# Antibody replacements around an aminopeptidase arginine

An arginine, flanked in sequence by a tryptophan and a phenylalanine, sits at the centre of this site on an aminopeptidase from Pseudomonadota. The binder is an antibody Fv, numbered sequentially along each chain. All structures and binding effects here are computed rather than measured, and may be mistaken.

Target, possibly one domain of the enzyme: MVRLADYPQLADLAWNRTDEFIPADEALQLYERNWRFIEPARLNERERNLIERLRAEFGNGDLNA

Starting design: VH: EVKLEESGGGLVQPGGSMKLSCATSGFDFSNSVIDWVRQSPEKGLEWVAEIKSWDSFGATYYAESVKGRFTISRDDSKRRVYLQMNTLRAEDTGIYYCTGSRADDKYMEYWGQGTLVTVSA VL: DVVMTQTPLSLPVSLGNQASISCRSSQSLQNPIVQKHVHWYLQKPGQSPKLLIYKVSNRASGVPDRFSGSGSGTDFTLKISRVEAEDLGVYFCSQLLPDTTTFGSGTKLEIK

Backbone model:
Amino acid sequence: MVRLADYPQLADLAWNRTDEFIPADEALQLYERNWRFIEPARLNERERNLIERLRAEFGNGDLNA
Amino acid sequence: EVKLEESGGGLVQPGGSMKLSCATSGFDFSNSVIDWVRQSPEKGLEWVAEIKSWDSFGATYYAESVKGRFTISRDDSKRRVYLQMNTLRAEDTGIYYCTGSRADDKYMEYWGQGTLVTVSA
Amino acid sequence: DVVMTQTPLSLPVSLGNQASISCRSSQSLQNPIVQKHVHWYLQKPGQSPKLLIYKVSNRASGVPDRFSGSGSGTDFTLKISRVEAEDLGVYFCSQLLPDTTTFGSGTKLEIK
Repeated sequence: MVRLADYPQLADLAWNRTDEFIPADEALQLYERNWRFIEPARLNERERNLIERLRAEFGNGDLNA
Repeated sequence: EVKLEESGGGLVQPGGSMKLSCATSGFDFSNSVIDWVRQSPEKGLEWVAEIKSWDSFGATYYAESVKGRFTISRDDSKRRVYLQMNTLRAEDTGIYYCTGSRADDKYMEYWGQGTLVTVSA
Repeated sequence: DVVMTQTPLSLPVSLGNQASISCRSSQSLQNPIVQKHVHWYLQKPGQSPKLLIYKVSNRASGVPDRFSGSGSGTDFTLKISRVEAEDLGVYFCSQLLPDTTTFGSGTKLEIK
């Protein structure tokens, strides 16, 4: 489970959600489907680390598969 | 001064292959996003492919009309982007532009002069 | 697929008059982040396209303030308050989407 309030750009991608938490695989899907809208220079370290962890655990190290 | 310069266009028969090159200068290529956009009288401007910077994991995207036939790649040490075009069709004919933006920007700020690709029997 | 429909396709206008160009997306752009990625380009005769307006309403560097953009949802508009001769060319809108980028068909601005 991933807490949306901790990850600003993920929270923006999940604009239509009211949940405090979402499943980690759903978080990866939101990033993958909307990767073109992510601003890499504006990612904070916490969100970078989340993205790297999600890629490793669910994406086989690839966000655009 | 930002410059993008396409090369490698020309005449090719249907089913043939061609590789376009985009030479860049004057901006931070390592944090850049590069797209290929083509233009023809019949279809106007048509987006073809995009390659992200490495802080976006070098993600690539393709228009449905070119998936499986075209491959975009980048060589950051040479500040170049390439478009390998295979199994060319008549509808691939057009002027091919490379375009550039900073990774956080999501618009095509810089455009090259274009290179003409003609696919004709 | 999302289609961007531009109207009109040809726009004759007298110097000094206002011009208005519409771009309509075939699908609603519900996501606020996606909605912001509508851009406008001008291609003058014999030149490559150049960025004119980014993110709906922001003028690119060097673009005069007589150019303005607006819109939301499916409907986006480019306005030129007082058309000048150097404004001639073809105007294109574009939309960034999650897995594609689309362009409008173009609007040719002509001085009548």

The arginine is target R36. It forms a salt bridge with heavy-chain E50 and hydrogen bonds with light-chain CDR-L3. Beside it, target W35 meets CDR-H2, while target F37 lies against CDR-L1, CDR-L3 and heavy-chain K106. Each mutant is made from, and compared with, the best design so far, called the template.

## 1. Light-chain I33V

Light-chain I33, in CDR-L1, rests against target D12 and F37. The I33V mutant is predicted to bind more tightly and becomes the template. Valine keeps these contacts and adds target L13. The shorter branched side chain may let the loop settle closer to the target.

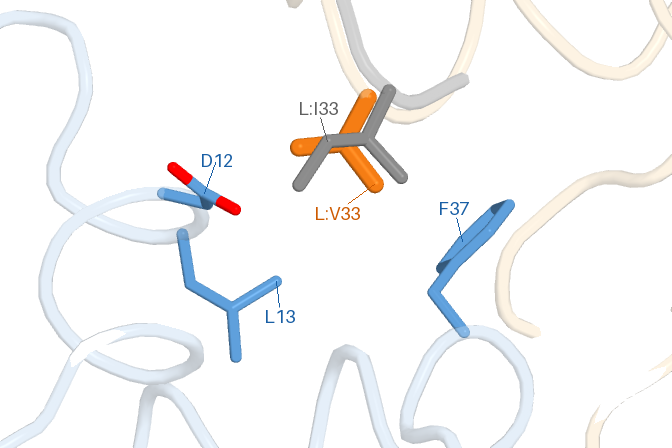
Light-chain I33V beside target D12, L13 and F37, with the old side chain gray, the new one orange and target residues blue. Each close-up shows one of several predicted models, with close polar atoms joined by dashes; only those that persist from model to model count as bonds in the text.

## 2. Heavy-chain S56F and A103R, light-chain P98L

Heavy-chain S56, in CDR-H2, touches target W35 and hydrogen bonds to it through its backbone. Heavy-chain A103, in CDR-H3, meets target P40, and light-chain P98, in CDR-L3, meets target F37.

The computed binding outlook is strongly negative, so the template stays. No reliable bound arrangement emerges. All three replacements add bulk, and losing proline frees the loop backbone, but their effects cannot be separated.

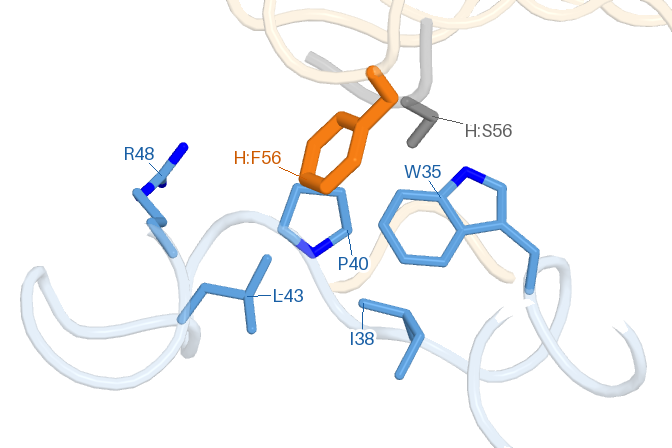
Heavy-chain S56F with target W35, I38, P40, L43 and R48.

## 3. Heavy-chain D35N, light-chain V33I and L97Y

Heavy-chain D35, in CDR-H1, only grazes target R36. Light-chain V33 touches target D12, L13 and F37, and the backbone of light-chain L97 hydrogen bonds to R36.

These replacements render the binder far less potent in the prediction and are dropped. Y97 keeps the backbone bond, but I33 misses L13 and N35 has no lasting contact. Heavy-chain K52 gains target W35, while heavy-chain A103 leaves target P40 and heavy-chain K106 loses its bond to the R36 backbone. Removing a negative charge near the arginine could contribute, though nothing isolates it.

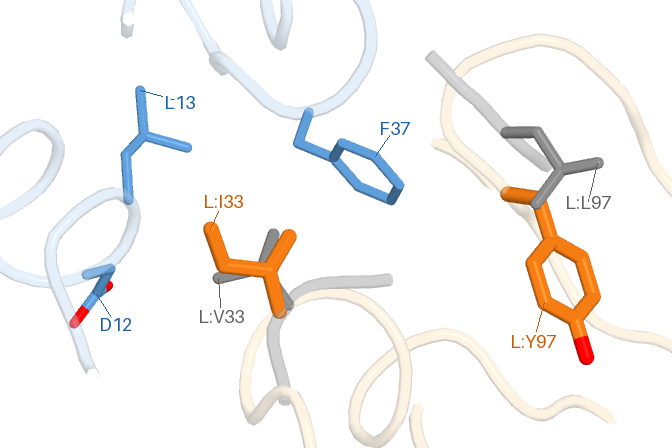
Light-chain V33I and L97Y with target D12, L13 and F37.

## 4. Heavy-chain D104S

Heavy-chain D104, in CDR-H3, touches target E39 and A41 and hydrogen bonds to the backbone of A41 and R42. Its negative charge lies close to that of E39.

Applied to this template, D104S is predicted to be detrimental and is not kept. Serine merely brushes E39, and heavy-chain K106 loses its bond to the target R36 backbone. Aspartate's support for the loop may be worth more than relief from charge repulsion.

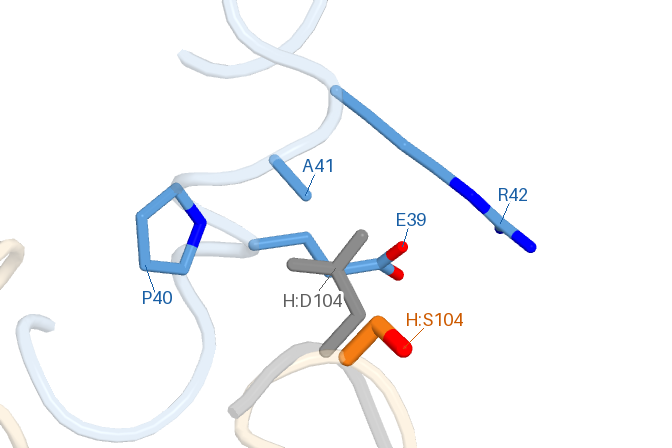
Heavy-chain D104S with target E39, P40, A41 and R42.

## 5. Light-chain T101I

Light-chain T101, in CDR-L3, hydrogen bonds to target R36. What T101I does in the model is sharply reduce binding, so threonine stays. The mutant has no dependable bound structure. Isoleucine lacks the hydroxyl and adds nonpolar bulk, probably a poor match for the arginine's charged tip.

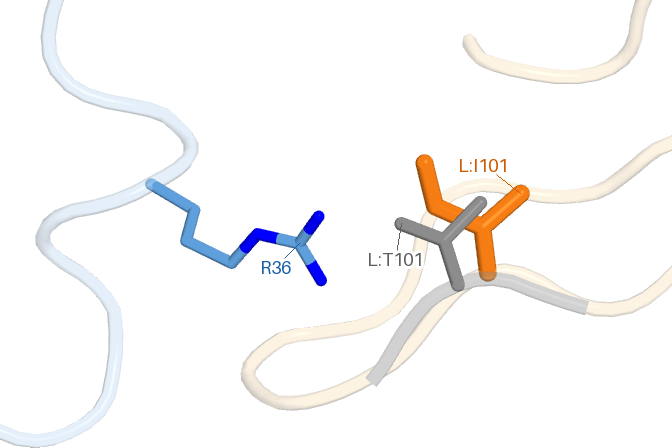
Light-chain T101I with target R36.

## 6. Heavy-chain A59W

Heavy-chain A59, in CDR-H2, makes only faint contact with target W35. The mutant's predicted grip loosens, and the template stands.

Tryptophan reaches target W35, D62 and L63, and heavy-chain S56 now bonds to W35 through its side chain instead of its backbone. Heavy-chain A103 loses target P40, and heavy-chain K106 its bond to the target R36 backbone. The large ring seems to gain peripheral contact at the expense of the central fit.

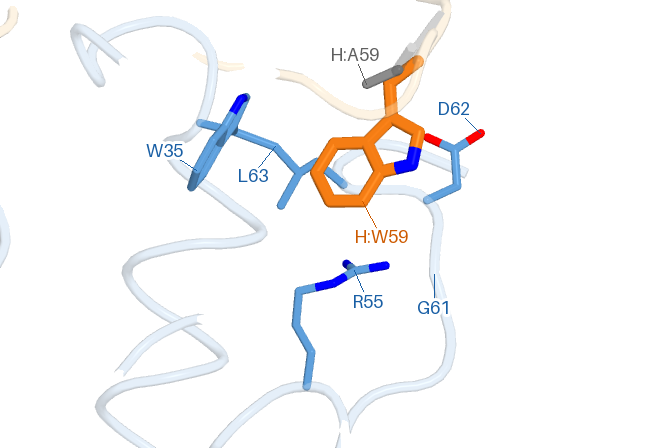
Heavy-chain A59W with target W35, R55, D62 and L63.

## 7. Heavy-chain A103L

Heavy-chain A103 sits against target P40. The A103L mutant is expected to bind less tightly and is set aside. Leucine still touches P40, but heavy-chain D55 no longer does, and heavy-chain K52 comes away from target R36. A larger residue here may push CDR-H2 out of place.

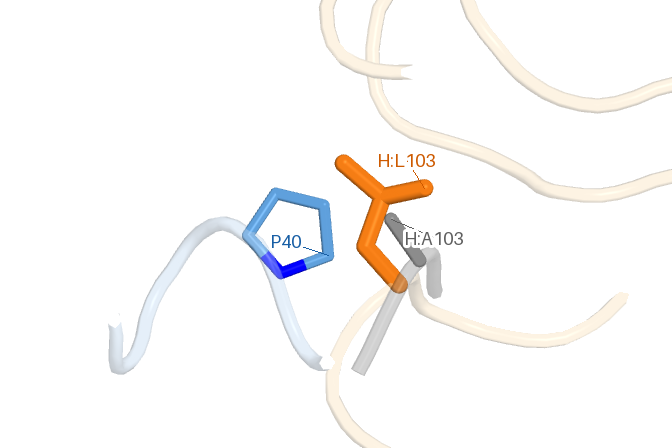
Heavy-chain A103L with target P40.

## 8. Heavy-chain D104E, light-chain L97I and T101S

Heavy-chain D104 touches target E39 and bonds to the backbone of A41 and R42. Light-chain T101 and the backbone of light-chain L97 both bond to target R36.

Although each replacement is conservative, the predicted outlook is much poorer, and none is kept. Both light-chain bonds survive, but E104 only skims target E39, P40 and A41. Heavy-chain A103 loses P40, and heavy-chain K106 loses its bonds to the backbone of target R36 and I38. The longer glutamate may unsettle CDR-H3, though the other replacements could share responsibility.

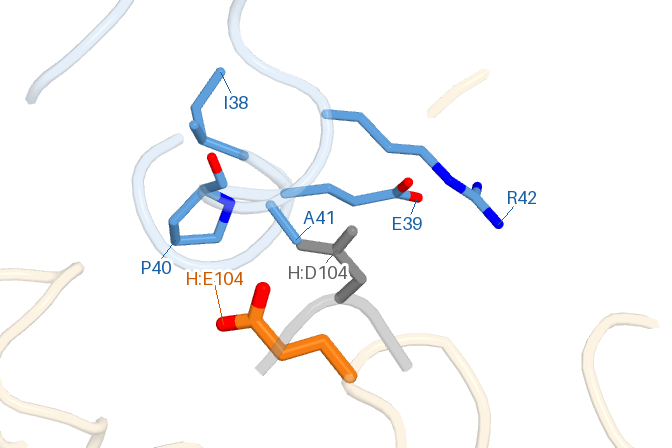
Heavy-chain D104E with target I38, E39, P40, A41 and R42.

## 9. Heavy-chain K52M and S56L

Both positions lie in CDR-H2. Heavy-chain K52 rests on target R36, while heavy-chain S56 touches target W35 and bonds to it through its backbone.

The pair renders the binder more potent in the prediction and enters the template. M52 touches both W35 and R36. L56 keeps the backbone bond and extends across W35 to target I38 and P40. The heavy-chain T60 backbone gains a bond to target N64, while heavy-chain Y61 loses target A65. Removing a positive charge beside the arginine and covering a nonpolar patch are both plausible gains, but neither is tested alone.

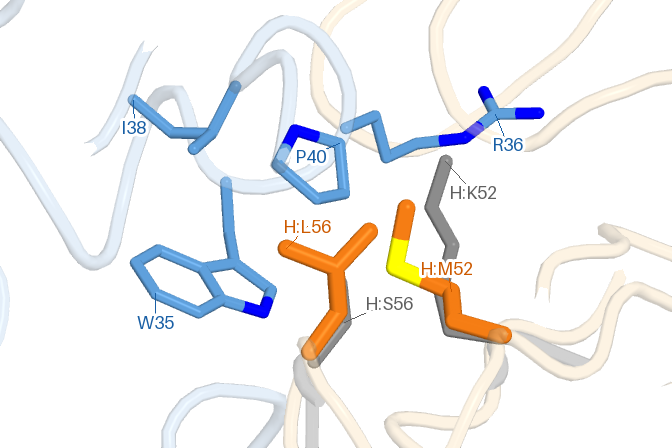
Heavy-chain S56L and K52M with target W35, R36, I38 and P40.

## 10. Heavy-chain L56R, light-chain V33I and L97I

Heavy-chain L56 covers target W35, I38 and P40. Light-chain V33 meets target D12, L13 and F37, and the light-chain L97 backbone bonds to target R36.

This combination is predicted to be highly detrimental and is discarded. Both light-chain positions keep their contacts. R56 retains W35 and P40 but trades packing on I38 for a bond to its backbone. Heavy-chain A103 loses P40, and heavy-chain K106 loses F37. A charge may suit this nonpolar patch poorly, although L97I is also a candidate.

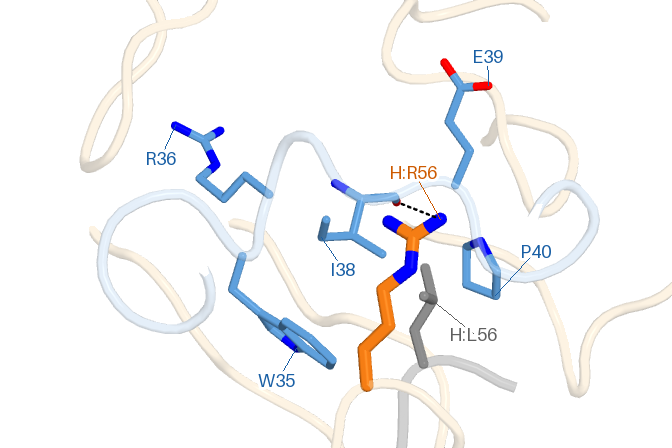
Heavy-chain L56R with target W35, R36, I38, E39 and P40.

## 11. Heavy-chain V33T and G58Y, light-chain V33I

Heavy-chain V33, in CDR-H1, and G58, in CDR-H2, make no lasting contact with the target. Light-chain V33 touches target D12, L13 and F37.

Together the replacements boost predicted binding, and this mutant becomes the template. Neither new heavy-chain residue engages the target, and light-chain I33 has the same partners as valine, so reaching L13 does not require the smaller residue. Heavy-chain K106 gains target E39, while heavy-chain M52 loses target W35. Loop shape may be involved, but the contacts do not explain the gain.

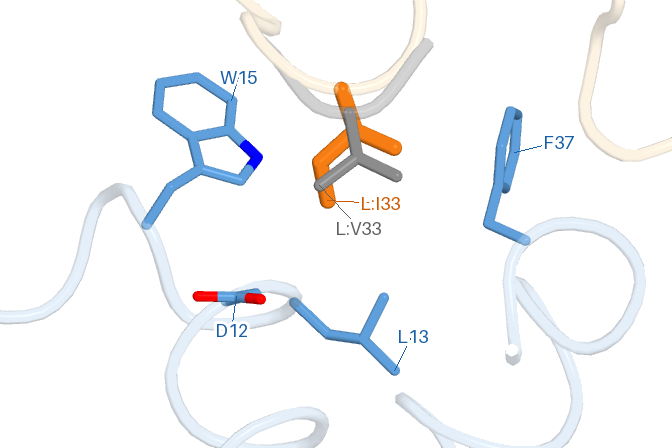
Light-chain V33I with target D12, L13, W15 and F37.

## 12. Heavy-chain D105Y, light-chain K36Q

Neither heavy-chain D105, in CDR-H3, nor light-chain K36, in CDR-L1, holds a contact with the target. The modelled grip of this mutant loosens, leaving the template unchanged.

The new residues also stay clear of the target, so the effect is presumably indirect. Heavy-chain M52 shifts from target R36 to W35, and heavy-chain A103 loses target P40. Heavy-chain D55 gains a salt bridge with target R48, heavy-chain Y61 reaches target N64, and heavy-chain D104 moves away from the charge of target E39, evidently without compensating.

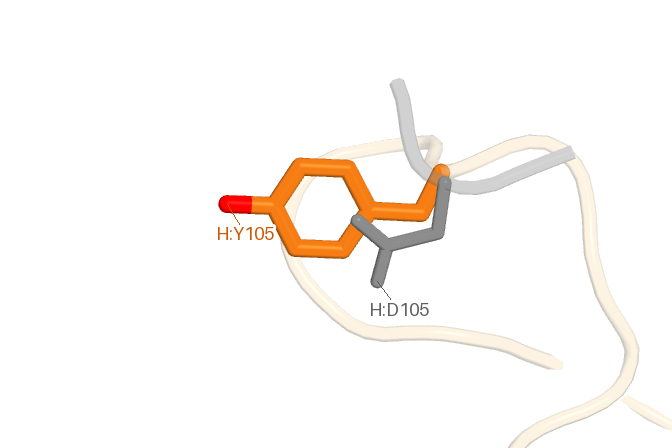
Heavy-chain D105Y, with no target residue close enough to be drawn.

## 13. Heavy-chain S101G, D104S and D105Y

Of these CDR-H3 residues, only heavy-chain D104 engages the target, touching E39 and A41 and bonding to the A41 backbone.

The mutant is predicted to bind about as tightly as the template, which is retained. S104 keeps the E39 contact and the A41 bond without the repulsion, while G101 and Y105 make no stable contact. Glycine's flexibility may help the loop accommodate serine.

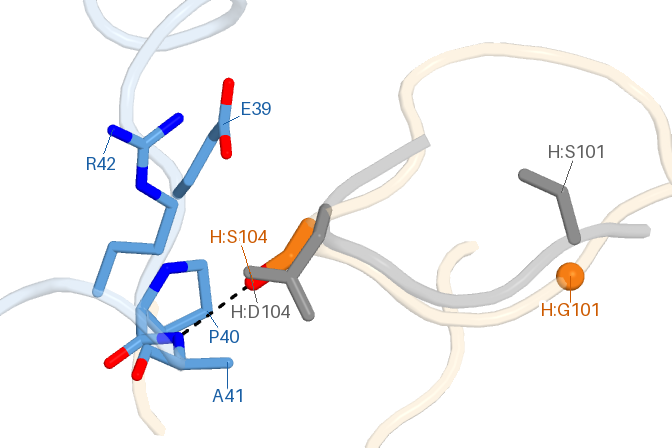
Heavy-chain D104S and S101G with target E39, P40, A41 and R42.

## 14. Heavy-chain D104S

Heavy-chain D104, which meets target E39 and A41, is now replaced alone in the current template. The computed outlook is negative, and aspartate stays. Serine hardly reaches E39 and loses the A41 bond. Heavy-chain A103 leaves target P40, while heavy-chain M52 regains target W35. As in mutant 4, CDR-H3 appears less well seated.

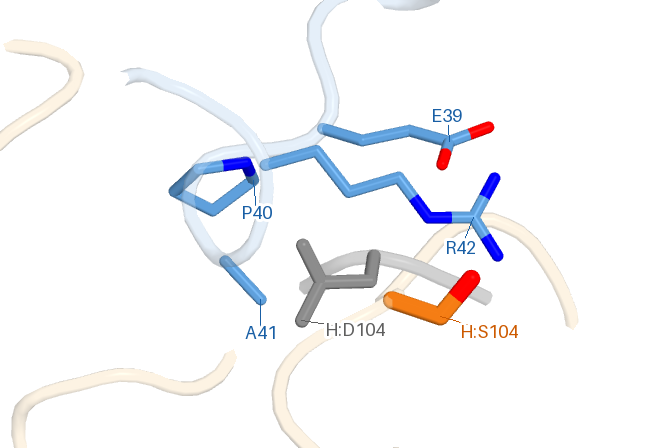
Heavy-chain D104S with target E39, P40, A41 and R42.

## 15. Heavy-chain D104S and D105Y

Heavy-chain D104 bonds to the target A41 backbone beside E39, while D105 has no steady partner on the target. Replacing both renders the binder less potent in the model, and the template holds.

S104 now lies on target P40, and Y105 remains unengaged. Heavy-chain K106 loses target F37 and its bond to the R36 backbone, and heavy-chain M52 moves from R36 to W35. Mutant 13 differs only by S101G, suggesting that glycine offsets the cost of this pair.

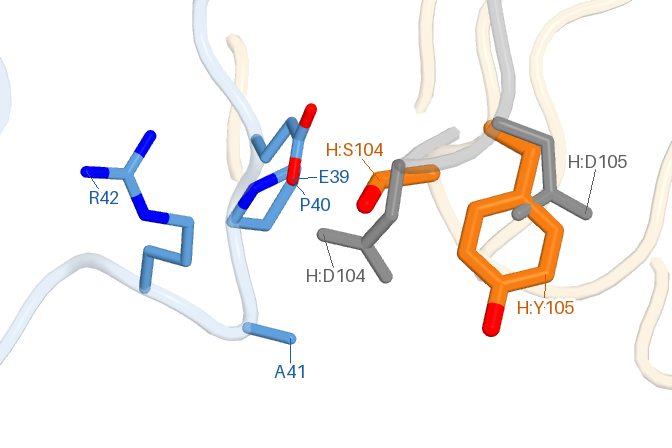
Heavy-chain D104S and D105Y with target E39, P40, A41 and R42.

## 16. Heavy-chain D104S, light-chain K36Q

Heavy-chain D104 contacts target E39 and A41, whereas light-chain K36 has no regular contact. The pair is predicted to be detrimental and is not adopted.

Q36 makes no contact either, and heavy-chain M52 gains target W35. S104 keeps E39 and the A41 bond, so that bond alone cannot account for aspartate's advantage. Heavy-chain K106 again loses its bond to the target R36 backbone, consistent with a wider disturbance of CDR-H3.

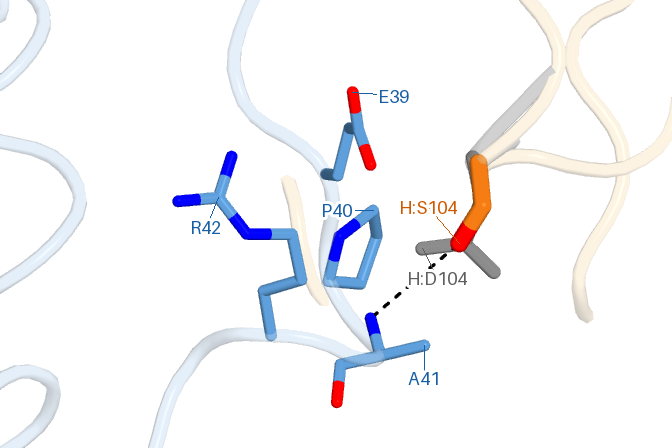
Heavy-chain D104S with target E39, P40, A41 and R42.

## 17. Heavy-chain D105Y

Heavy-chain D105 has no persistent contact with the target. D105Y leaves predicted binding about as it was, and the template is kept. Tyrosine also finds no partner. The loss in mutant 12 therefore probably comes from light-chain K36Q, alone or in combination with D105Y.

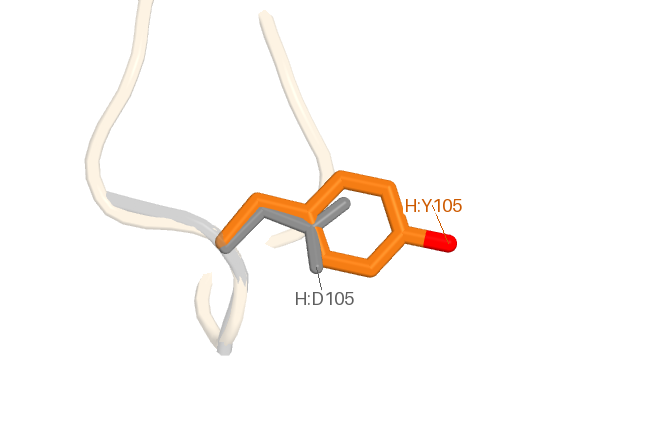
Heavy-chain D105Y, with no target residue near enough to be shown.

## The resulting design

The best design is mutant 11: VH: EVKLEESGGGLVQPGGSMKLSCATSGFDFSNSTIDWVRQSPEKGLEWVAEIMSWDLFYATYYAESVKGRFTISRDDSKRRVYLQMNTLRAEDTGIYYCTGSRADDKYMEYWGQGTLVTVSA VL: DVVMTQTPLSLPVSLGNQASISCRSSQSLQNPIVQKHVHWYLQKPGQSPKLLIYKVSNRASGVPDRFSGSGSGTDFTLKISRVEAEDLGVYFCSQLLPDTTTFGSGTKLEIK

It carries heavy-chain V33T, K52M, S56L and G58Y, with the light chain back at its starting sequence. It is predicted to bind far better than the starting design, with moderate confidence in the modelled interface.

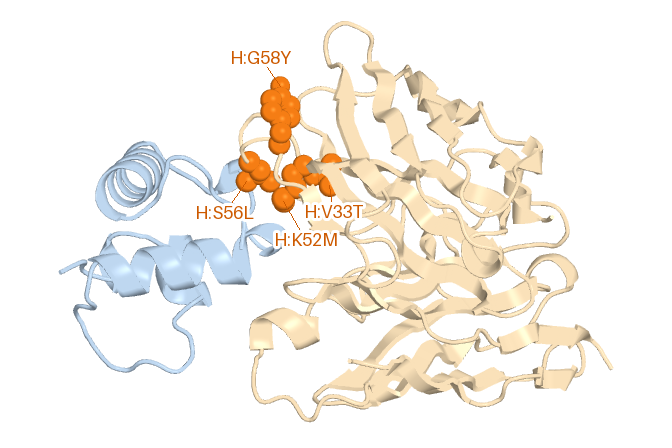
The whole final complex, with the target pale blue, the binder pale orange and side chains that differ from the start as orange spheres.

## What the target wants

The predictions favor polar partners around target R36: an acid at heavy-chain 50, a hydroxyl at light-chain 101, and backbone bonds from light-chain L97 and T100. They favor nonpolar cover nearby, with heavy-chain M52 against R36, L56 across target W35, I38 and P40, and F57 against target W35, I51, R55 and L63. On the light chain, P98 and a branched residue at 33 meet target F37, while residues 30 to 32 hold target W15.

In CDR-H3, they favor a small residue at heavy-chain 103, aspartate at 104 despite nearby target E39, and K106 bonded to the backbone of target R36 and I38. The replacements to avoid are added bulk at heavy-chain 59 or 103, isoleucine at light-chain 101, and serine alone at heavy-chain 104. Every mutant seen to lose the heavy-chain A103 contact with target P40, or the heavy-chain K106 bond to the R36 backbone, is predicted to bind worse, whatever it gains elsewhere.